Point edits in a minibinder against an MPN domain-containing protein

Target sequence (possibly a single domain of the protein): MTYACSAATIGRLSEDIFAHARACHPQECCGLVILTPDDCQYRPCINTSPEPHRHFLITPEDYLSASAAGTIIALVHSHPDGPPELSPADKAAMRHSACSWWLVCGDSIYRFGDENELT

Starting binder, 86 residues: SRQERAFRRRLRAARDPQAIFYLGAHAYHSLLRELRRARGDPRRRREVAERGERMFRALLEALAGTPYEDDAREIVRDFREAVRAQ

In silico complex, binder last:
């Protein structure tokens, strides 16, 4: 099941997401968007990839914490110096994912893999 | 192994199938990295492959009958292919 966030909701989340991407630069940031009964929230996560300038990996602990707090509706990561496209590695990882993927590149957020868009 | 025991603990701690599936995906990428590091070391590669098989058997059991079952089977298939390719 995939939830669509409104443009207004994405705008509210954007400040948190862009701040996190800046804080992680030049490494990829990663995090999760969750839906709670009250709101959508961005939860920044620690990137534990052994190659964090080019890849991301969210810890099981961060994922489980987010899952306990709400329904995970999007996985967020950034390309500090790459194009606004999912890499082959990202596409392979998204294939094994159950949520939308949001990519931060420059001043924009690109959305991929929304189940409503795929069906 | 410690990784295997941690994986099983995390499966038990997960609240729903979506979280269980993510734990499997996380383990898959970690095991792929270990396979790449073990290039040229057949004993190490066999150890990684056997550990991955045990972990993914537990994953499949945890996701059986859920909407994620087919995706979990795909993870196992992709892992086996990676073992053969290297």
């Amino acid at each position: 099941m995939t939830y669509a966030c409104s443009a207004a909701t994405i705008g509210r989340l954007s400040e948190d997401i862009f701040a996190h991407a800046r804080a992680c630069h030049p490494q990829e940031c990663c995090g999760l968007v969750i839906l709670t009964p009250d709101d959508c929230q961005y939860r920044p996560c620690i990137n534990t990839s052994p190659e964090p300038h080019r890849h991301f990996l969210i810890t099981p602990e961060d994922y489980l914490s987010a899952s306990a707090a709400g329904t995970i509706i999007a996985l967020v990561h950034s390309h500090p110096d790459g194009p606004p496209e999912l890499s082959p590695a990202d596409k392979a990882a998204m294939r094994h994912s159950a949520c939308s993927w949001w990519l931060v590149c420059g001043d924009s957020i690109y959305r991929f893999g929304d189940e409503n868009e795929l069906t | 192994s410690r990784q295997e025991r941690a994986f099983r603990r995390r499966l038990r701690a997960a609240r729903d199938p979506q979280a269980i599936f993510y734990l499997g995906a996380h383990a898959y990428h970690s095991l792929l990295r270990e396979l790449r590091r073990a290039r040229g070391d057949p004993r190490r590669r066999r150890e990684v492959a056997e550990r991955g098989e045990r972990m993914f058997r537990a994953l499949l059991e945890a996701l059986a009958g859920t909407p994620y079952e087919d995706d979990a089977r795909e993870i196992v298939r992709d892992f086996r292919e990676a073992v053969r390719a290297q």

The site on the target had two sides. One ran from a loop (Pro50, Glu51 and His55 to Thr59) into a helix carrying Pro60, Glu61, Tyr63, Leu64 and Ser67. The other comprised a helical stretch from Asp90 to His96 and the loop residues Ser97 and Ala98. Strands contributed Ile72 and Trp101.

All structures and binding effects here came from computation, not experiment. A script chose the edits and applied each set to the current lead, beginning with a design that could not be placed on the target with confidence.

1. With p.Arg10Tyr/p.His26Tyr, the binder scored above the starting design and became the current lead. It now had a well-defined pose. Tyr10, in its first helix, lay against target Pro60, Glu61 and Leu64 and hydrogen-bonded to Glu61, while Tyr26, in its second helix, covered target Leu57, Ile58 and Pro60. Tyrosine offers a broad ring and a polar tip, which plausibly suited this largely nonpolar patch with an acidic edge. Because the edits came together, neither could be credited alone.

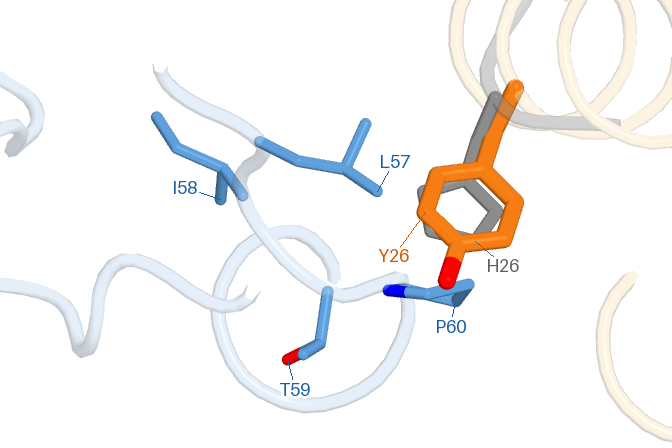
The p.His26Tyr edit, with the old side chain in gray, the new one in orange, and target Leu57, Ile58, Thr59 and Pro60 in blue. Only one of the repeated predictions is pictured each time, with dashes for its possible hydrogen bonds; the text goes by what most predictions agree on, which may be fewer bonds.

2. Predicted affinity was higher after p.Asp16Ser, and the edit was kept. This binder loop position only grazed target Ser67, whether it held aspartate or serine, so the contacts did not explain the gain. The smaller side chain may simply have sat more comfortably in the loop.

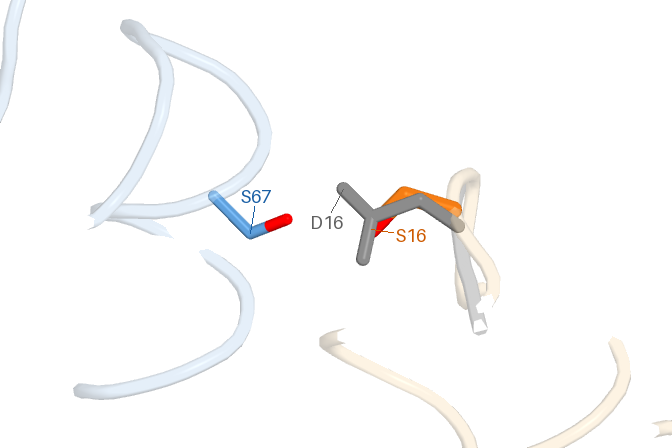
The p.Asp16Ser edit beside target Ser67.

3. The pair p.Tyr10Lys/p.Tyr22Phe scored far below the current lead, and no reliable pose remained. Lysine removed the binder ring that had covered target Pro60 and Leu64. In the second helix, Tyr22 had rested on target Ile58 and Tyr63 and hydrogen-bonded to the Ile58 backbone, a bond that a phenylalanine side chain cannot make. Either loss, or both, could have been responsible, and neither edit was kept.

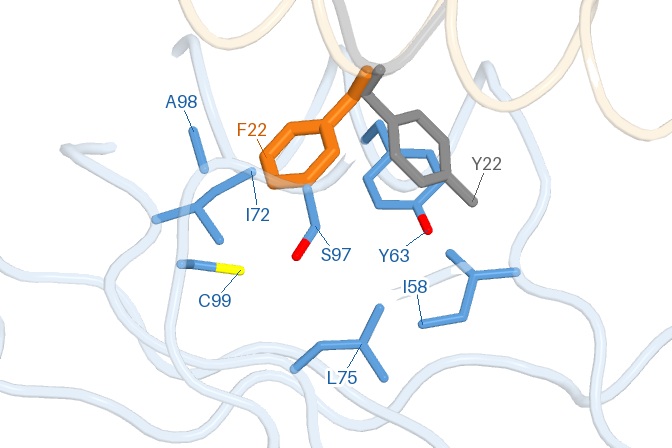
The p.Tyr22Phe edit among target residues including Ile58, Tyr63 and Ile72.

4. The p.Tyr22Asn edit lowered predicted affinity and was dropped. Asparagine still reached target Tyr63 but lost both the packing and the backbone hydrogen bond at Ile58. The binder shifted: its Tyr26, Tyr28 and His29 picked up target Tyr63, Ala93 and Phe56, respectively, while its Ala19 left Tyr63. These new contacts apparently did not make up for a large ring at position 22.

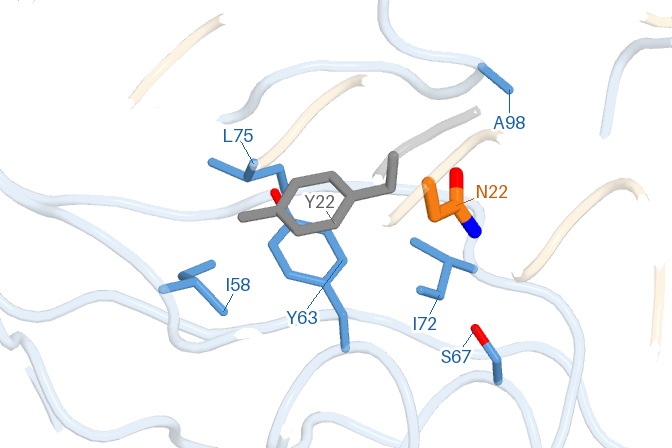
The p.Tyr22Asn edit with target Ile58, Tyr63, Ile72 and their neighbors.

5. A binder carrying p.Ser16Asn scored below the current lead, so serine stayed. Asparagine made a hydrogen bond to target Ser67, which serine had hardly reached, and the contacts alone would have suggested a gain. Since the similarly sized aspartate had also trailed serine, a preference for a small residue in this loop was one possible reading.

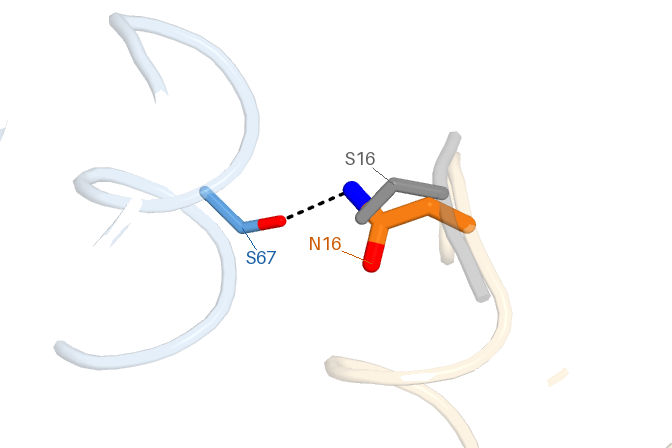
The p.Ser16Asn edit next to target Ser67.

6. For p.His29Lys, predicted affinity was higher, making this the current lead. Histidine, in the binder's second helix, had made no lasting contact with the target, whereas lysine brushed target Phe56 and Leu57. A longer, more flexible side chain may have helped span the gap, although such light contacts gave only a partial explanation.

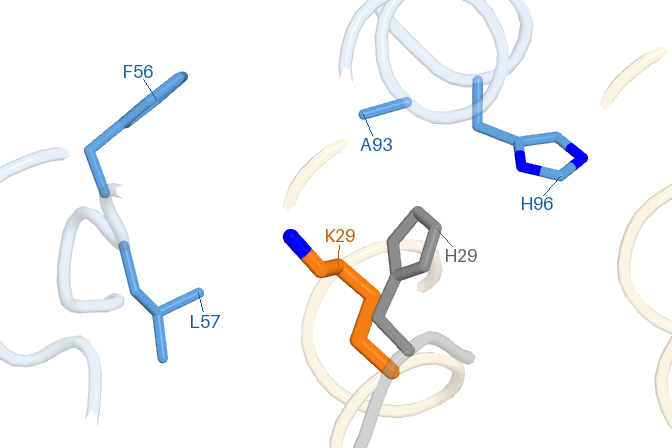
The p.His29Lys edit with target Phe56, Leu57, Ala93 and His96.

7. The p.Asp71Asn variant scored about level with the current lead and was not adopted. In the binder's fourth helix, aspartate had no stable partner on the target, and asparagine only skimmed target His96. The charge at this peripheral position seemed to matter little.

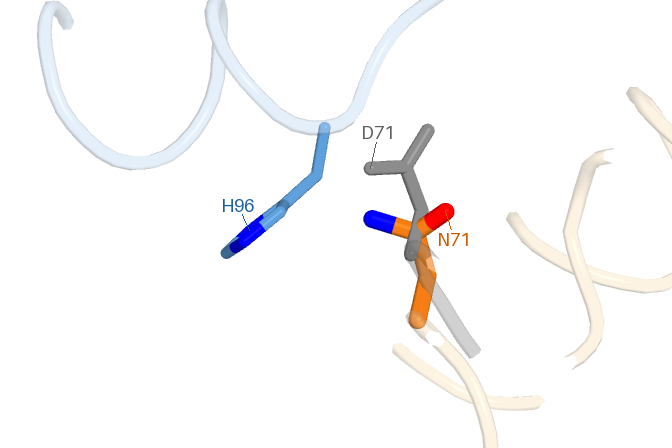
The p.Asp71Asn edit near target His96.

8. Predicted affinity was lower with p.Arg33Ser, and the edit was discarded. Neither arginine nor serine at this position in the binder's second helix held a steady contact with the target, so the interface offered no direct explanation.

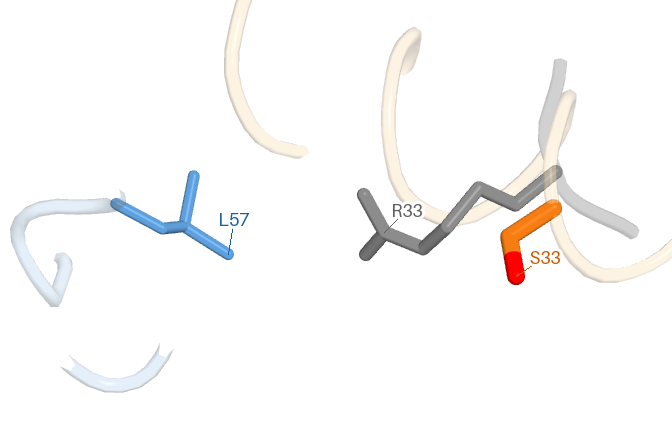
The p.Arg33Ser edit with target Leu57.

9. At the same position, p.Arg33Asp scored far above the current lead and replaced it. Aspartate itself made only glancing contact with target Phe56, but other contacts rearranged. Binder Tyr22 gained packing against target Ile72, Tyr26 against target Tyr63, and Tyr28 against target Ala93. Hydrogen bonds from binder Gln18 and Tyr22 to the target backbone, at Ile72 and Ile58 respectively, were lost, as was the contact of binder Tyr68 with target Ala98. Removing arginine could not be the whole reason, because serine had done that too. The negative charge may have favored a better seating of the helix.

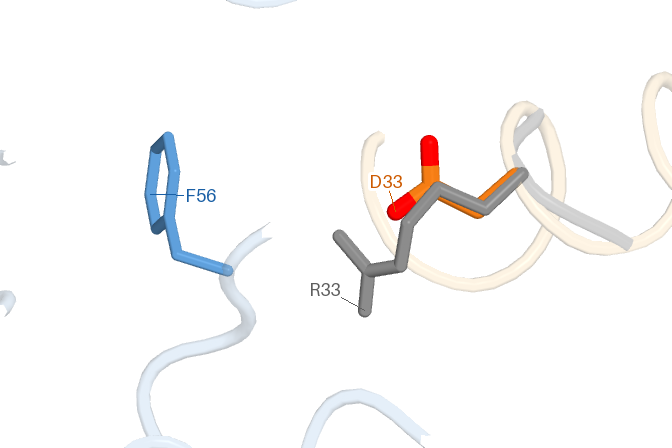
The p.Arg33Asp edit near target Phe56, with the old binder superimposed on the new pose.

10. After p.Tyr22Trp, predicted affinity was essentially unchanged, and tyrosine was retained. Tyr22 had by now settled against target Tyr63 and Ile72, with a hydrogen bond to the Ile72 backbone. Tryptophan kept the packing and extended it to target Ser97, Ala98 and Cys99 but lacked that bond, while binder Phe21 traded target His96 for Ser97. The added surface may have roughly offset what was lost.

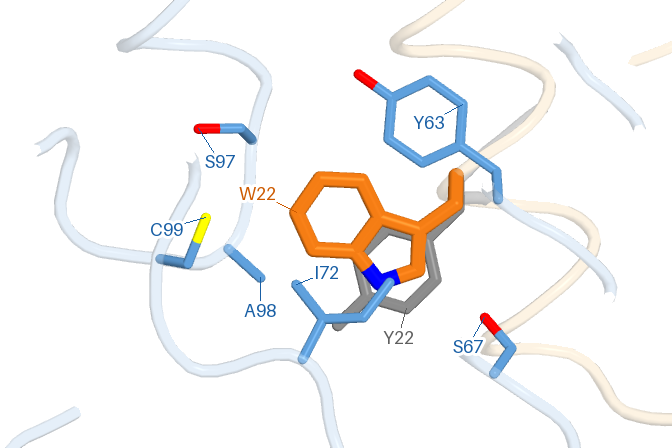
The p.Tyr22Trp edit with target residues including Tyr63, Ile72, Ser97, Ala98 and Cys99.

11. The p.Ala19Leu edit gave much lower predicted affinity and was left behind. Alanine, in the binder's second helix, had sat just within reach of target Leu64 and Ser67. Leucine pressed against Leu64, but binder Leu23 lost its own contact with that residue, and binder Tyr28 gained one with target Ala92. The extra bulk probably disturbed packing that already fitted well.

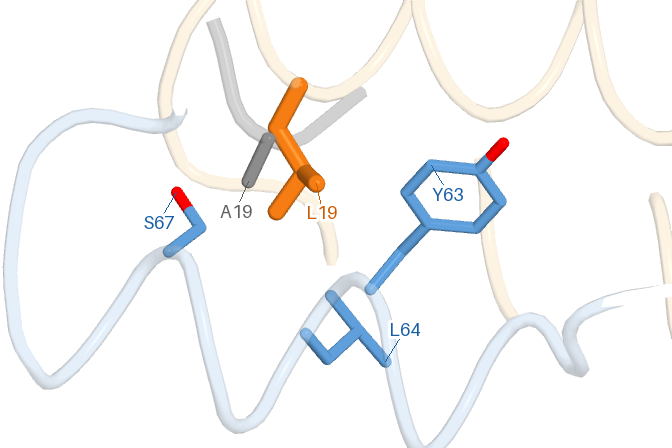
The p.Ala19Leu edit facing target Tyr63, Leu64 and Ser67.

12. With p.Phe21Trp, the design scored far below the current lead, which stayed in place. Phenylalanine, also in the second helix, had lain across target His96 and Ala98, whereas tryptophan held only His96 and the binder moved. Binder Tyr22 regained its hydrogen bond to the target Ile58 backbone, but the packing that Tyr22, Tyr26 and Tyr28 had acquired in trial 9 disappeared. The larger ring seemingly could not fit without unseating the helix.

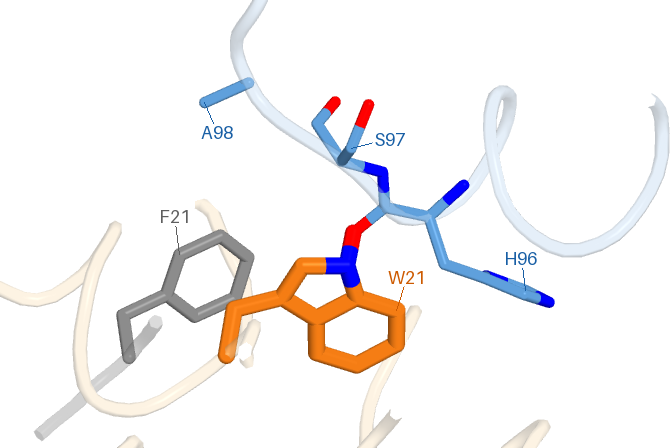
The p.Phe21Trp edit beside target His96, Ser97 and Ala98.

13. Predicted affinity came out lower for p.Tyr10Ile, which was not kept. Isoleucine retained the contact with target Pro60 but gave up Glu61 and Leu64, including the hydrogen bond to Glu61. A short, branched side chain apparently could not span this face of the target helix as tyrosine had.

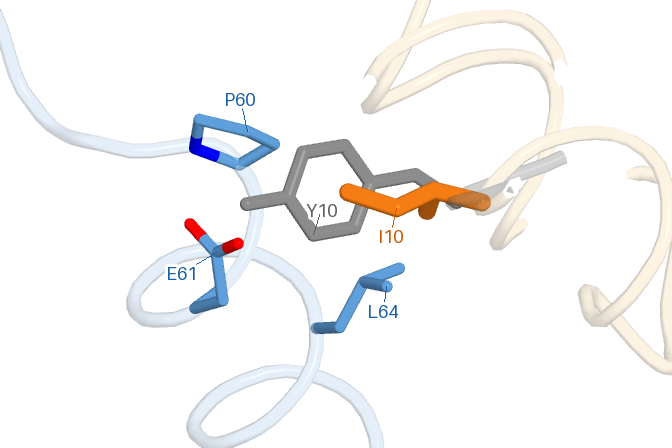
The p.Tyr10Ile edit with target Pro60, Glu61 and Leu64.

14. The p.Phe21Ala variant had much lower predicted affinity and was set aside. Where the ring had packed against target His96 and Ala98, alanine scarcely reached the surface. Binder Gln18, Ala25 and Tyr26 found new contacts, but binder Leu23 came off target Leu64, and binder Lys29 lost its packing against target Leu57 and a hydrogen bond to the target Phe56 backbone. Together with trial 12, this suggested a narrow size preference at position 21.

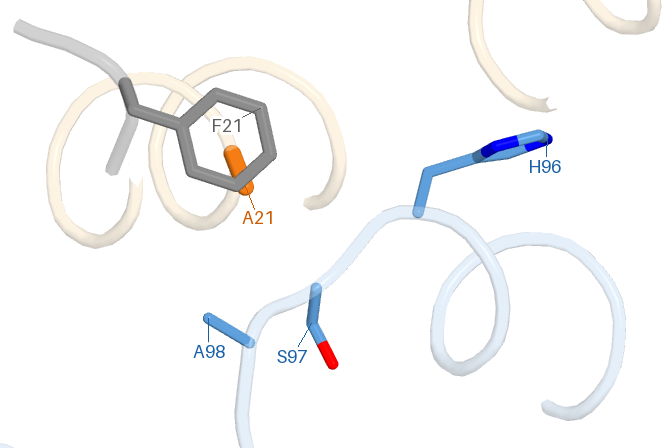
The p.Phe21Ala edit beside target His96, Ser97 and Ala98.

15. Introducing p.Arg37Asn gave a design that scored below the current lead, so arginine remained. Late in the binder's second helix, Arg37 had stretched along target Pro50 and Glu51 and formed a salt bridge with Glu51. Shorter and neutral, asparagine only just met Glu51, so the loss of reach and charge was the likely cost.

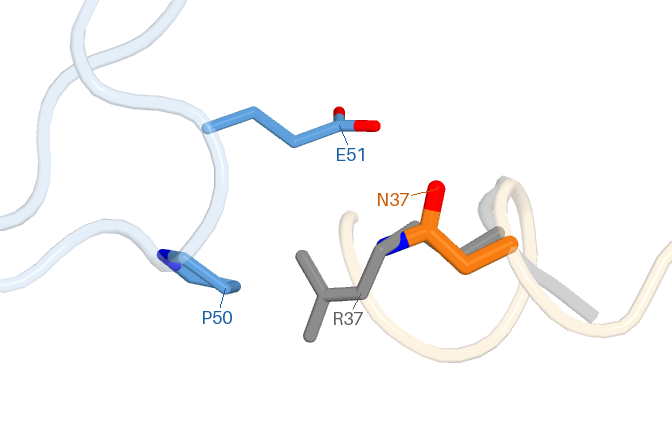
The p.Arg37Asn edit near target Pro50 and Glu51.

16. The combination p.Tyr10Phe/p.Arg36Leu lowered predicted affinity, and neither edit was carried forward. Phenylalanine stayed against target Pro60 and Glu61 but lost Leu64 and the Glu61 hydrogen bond. In the second helix, Arg36 had formed a salt bridge with target Glu51 and had both packed against and hydrogen-bonded to target His55, which leucine merely grazed. Farther away, binder Asp78 lost its salt bridge to target Arg95 and its hydrogen bond to target His96, while binder Phe21 gained target Ser97. The lost polar contacts were a plausible cause, but the two edits could not be separated.

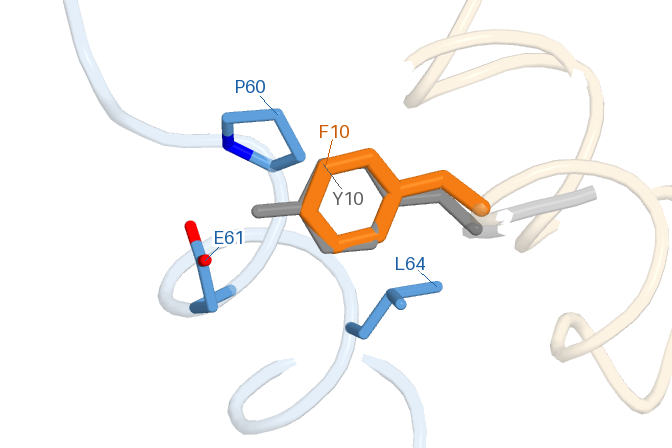
The p.Tyr10Phe edit with target Pro60, Glu61 and Leu64.

17. The p.Tyr26Leu design scored far below the current lead and was not taken up. Tyrosine had bridged target Leu57, Pro60 and Tyr63, whereas leucine reached only Tyr63. Binder Lys29 also came away from target Leu57, though binder Tyr28 gained target Ala92. This position seemed to need the breadth of a ring to cover both the target's loop and its helix.

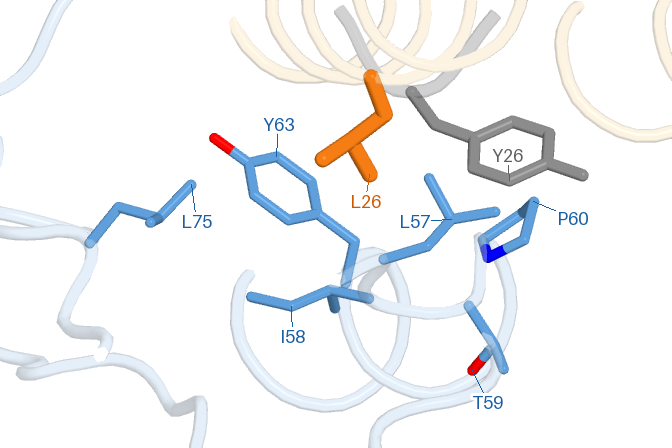
The p.Tyr26Leu edit among target residues including Leu57, Pro60 and Tyr63.

The best design overall was the one from trial 9, carrying p.Arg10Tyr/p.Asp16Ser/p.His26Tyr/p.His29Lys/p.Arg33Asp. It scored far above the start and had a confidently predicted interface.

Final binder sequence: SRQERAFRRYLRAARSPQAIFYLGAYAYKSLLDELRRARGDPRRRREVAERGERMFRALLEALAGTPYEDDAREIVRDFREAVRAQ

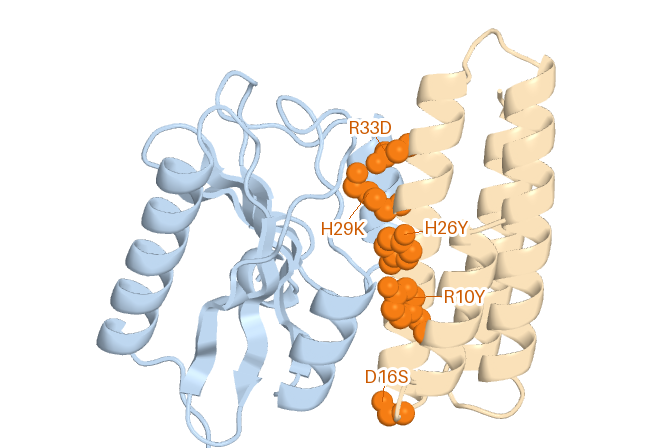
The final complex, with the target in pale blue, the binder in pale orange and the side chains that differ from the start as orange spheres.

The predictions favored an aromatic binder face, mostly on the second helix. Tyr10 and Tyr26, supported by Leu23, covered the target's surface from Leu57 to Leu64. Binder position 22 did best with a large ring, tyrosine or tryptophan, against target Tyr63 and Ile72, while position 21 preferred phenylalanine over both a larger and a smaller side chain against target His96 and Ala98.

Around that core, the modelled interface paired opposite charges. Binder Arg36 and Arg37 met target Glu51, and binder Asp78, never edited, met target Arg95. In the final model, binder Lys29 formed a salt bridge with target Asp90, hydrogen-bonded to the target Phe56 backbone and packed against target residues including Leu57 and Trp101. Serine at binder position 16 and aspartate at 33 were also favored despite little direct contact. The predictions argued against replacing the interface rings with smaller side chains, adding bulk at binder position 19 or 21, and swapping Arg37 for a short, neutral residue.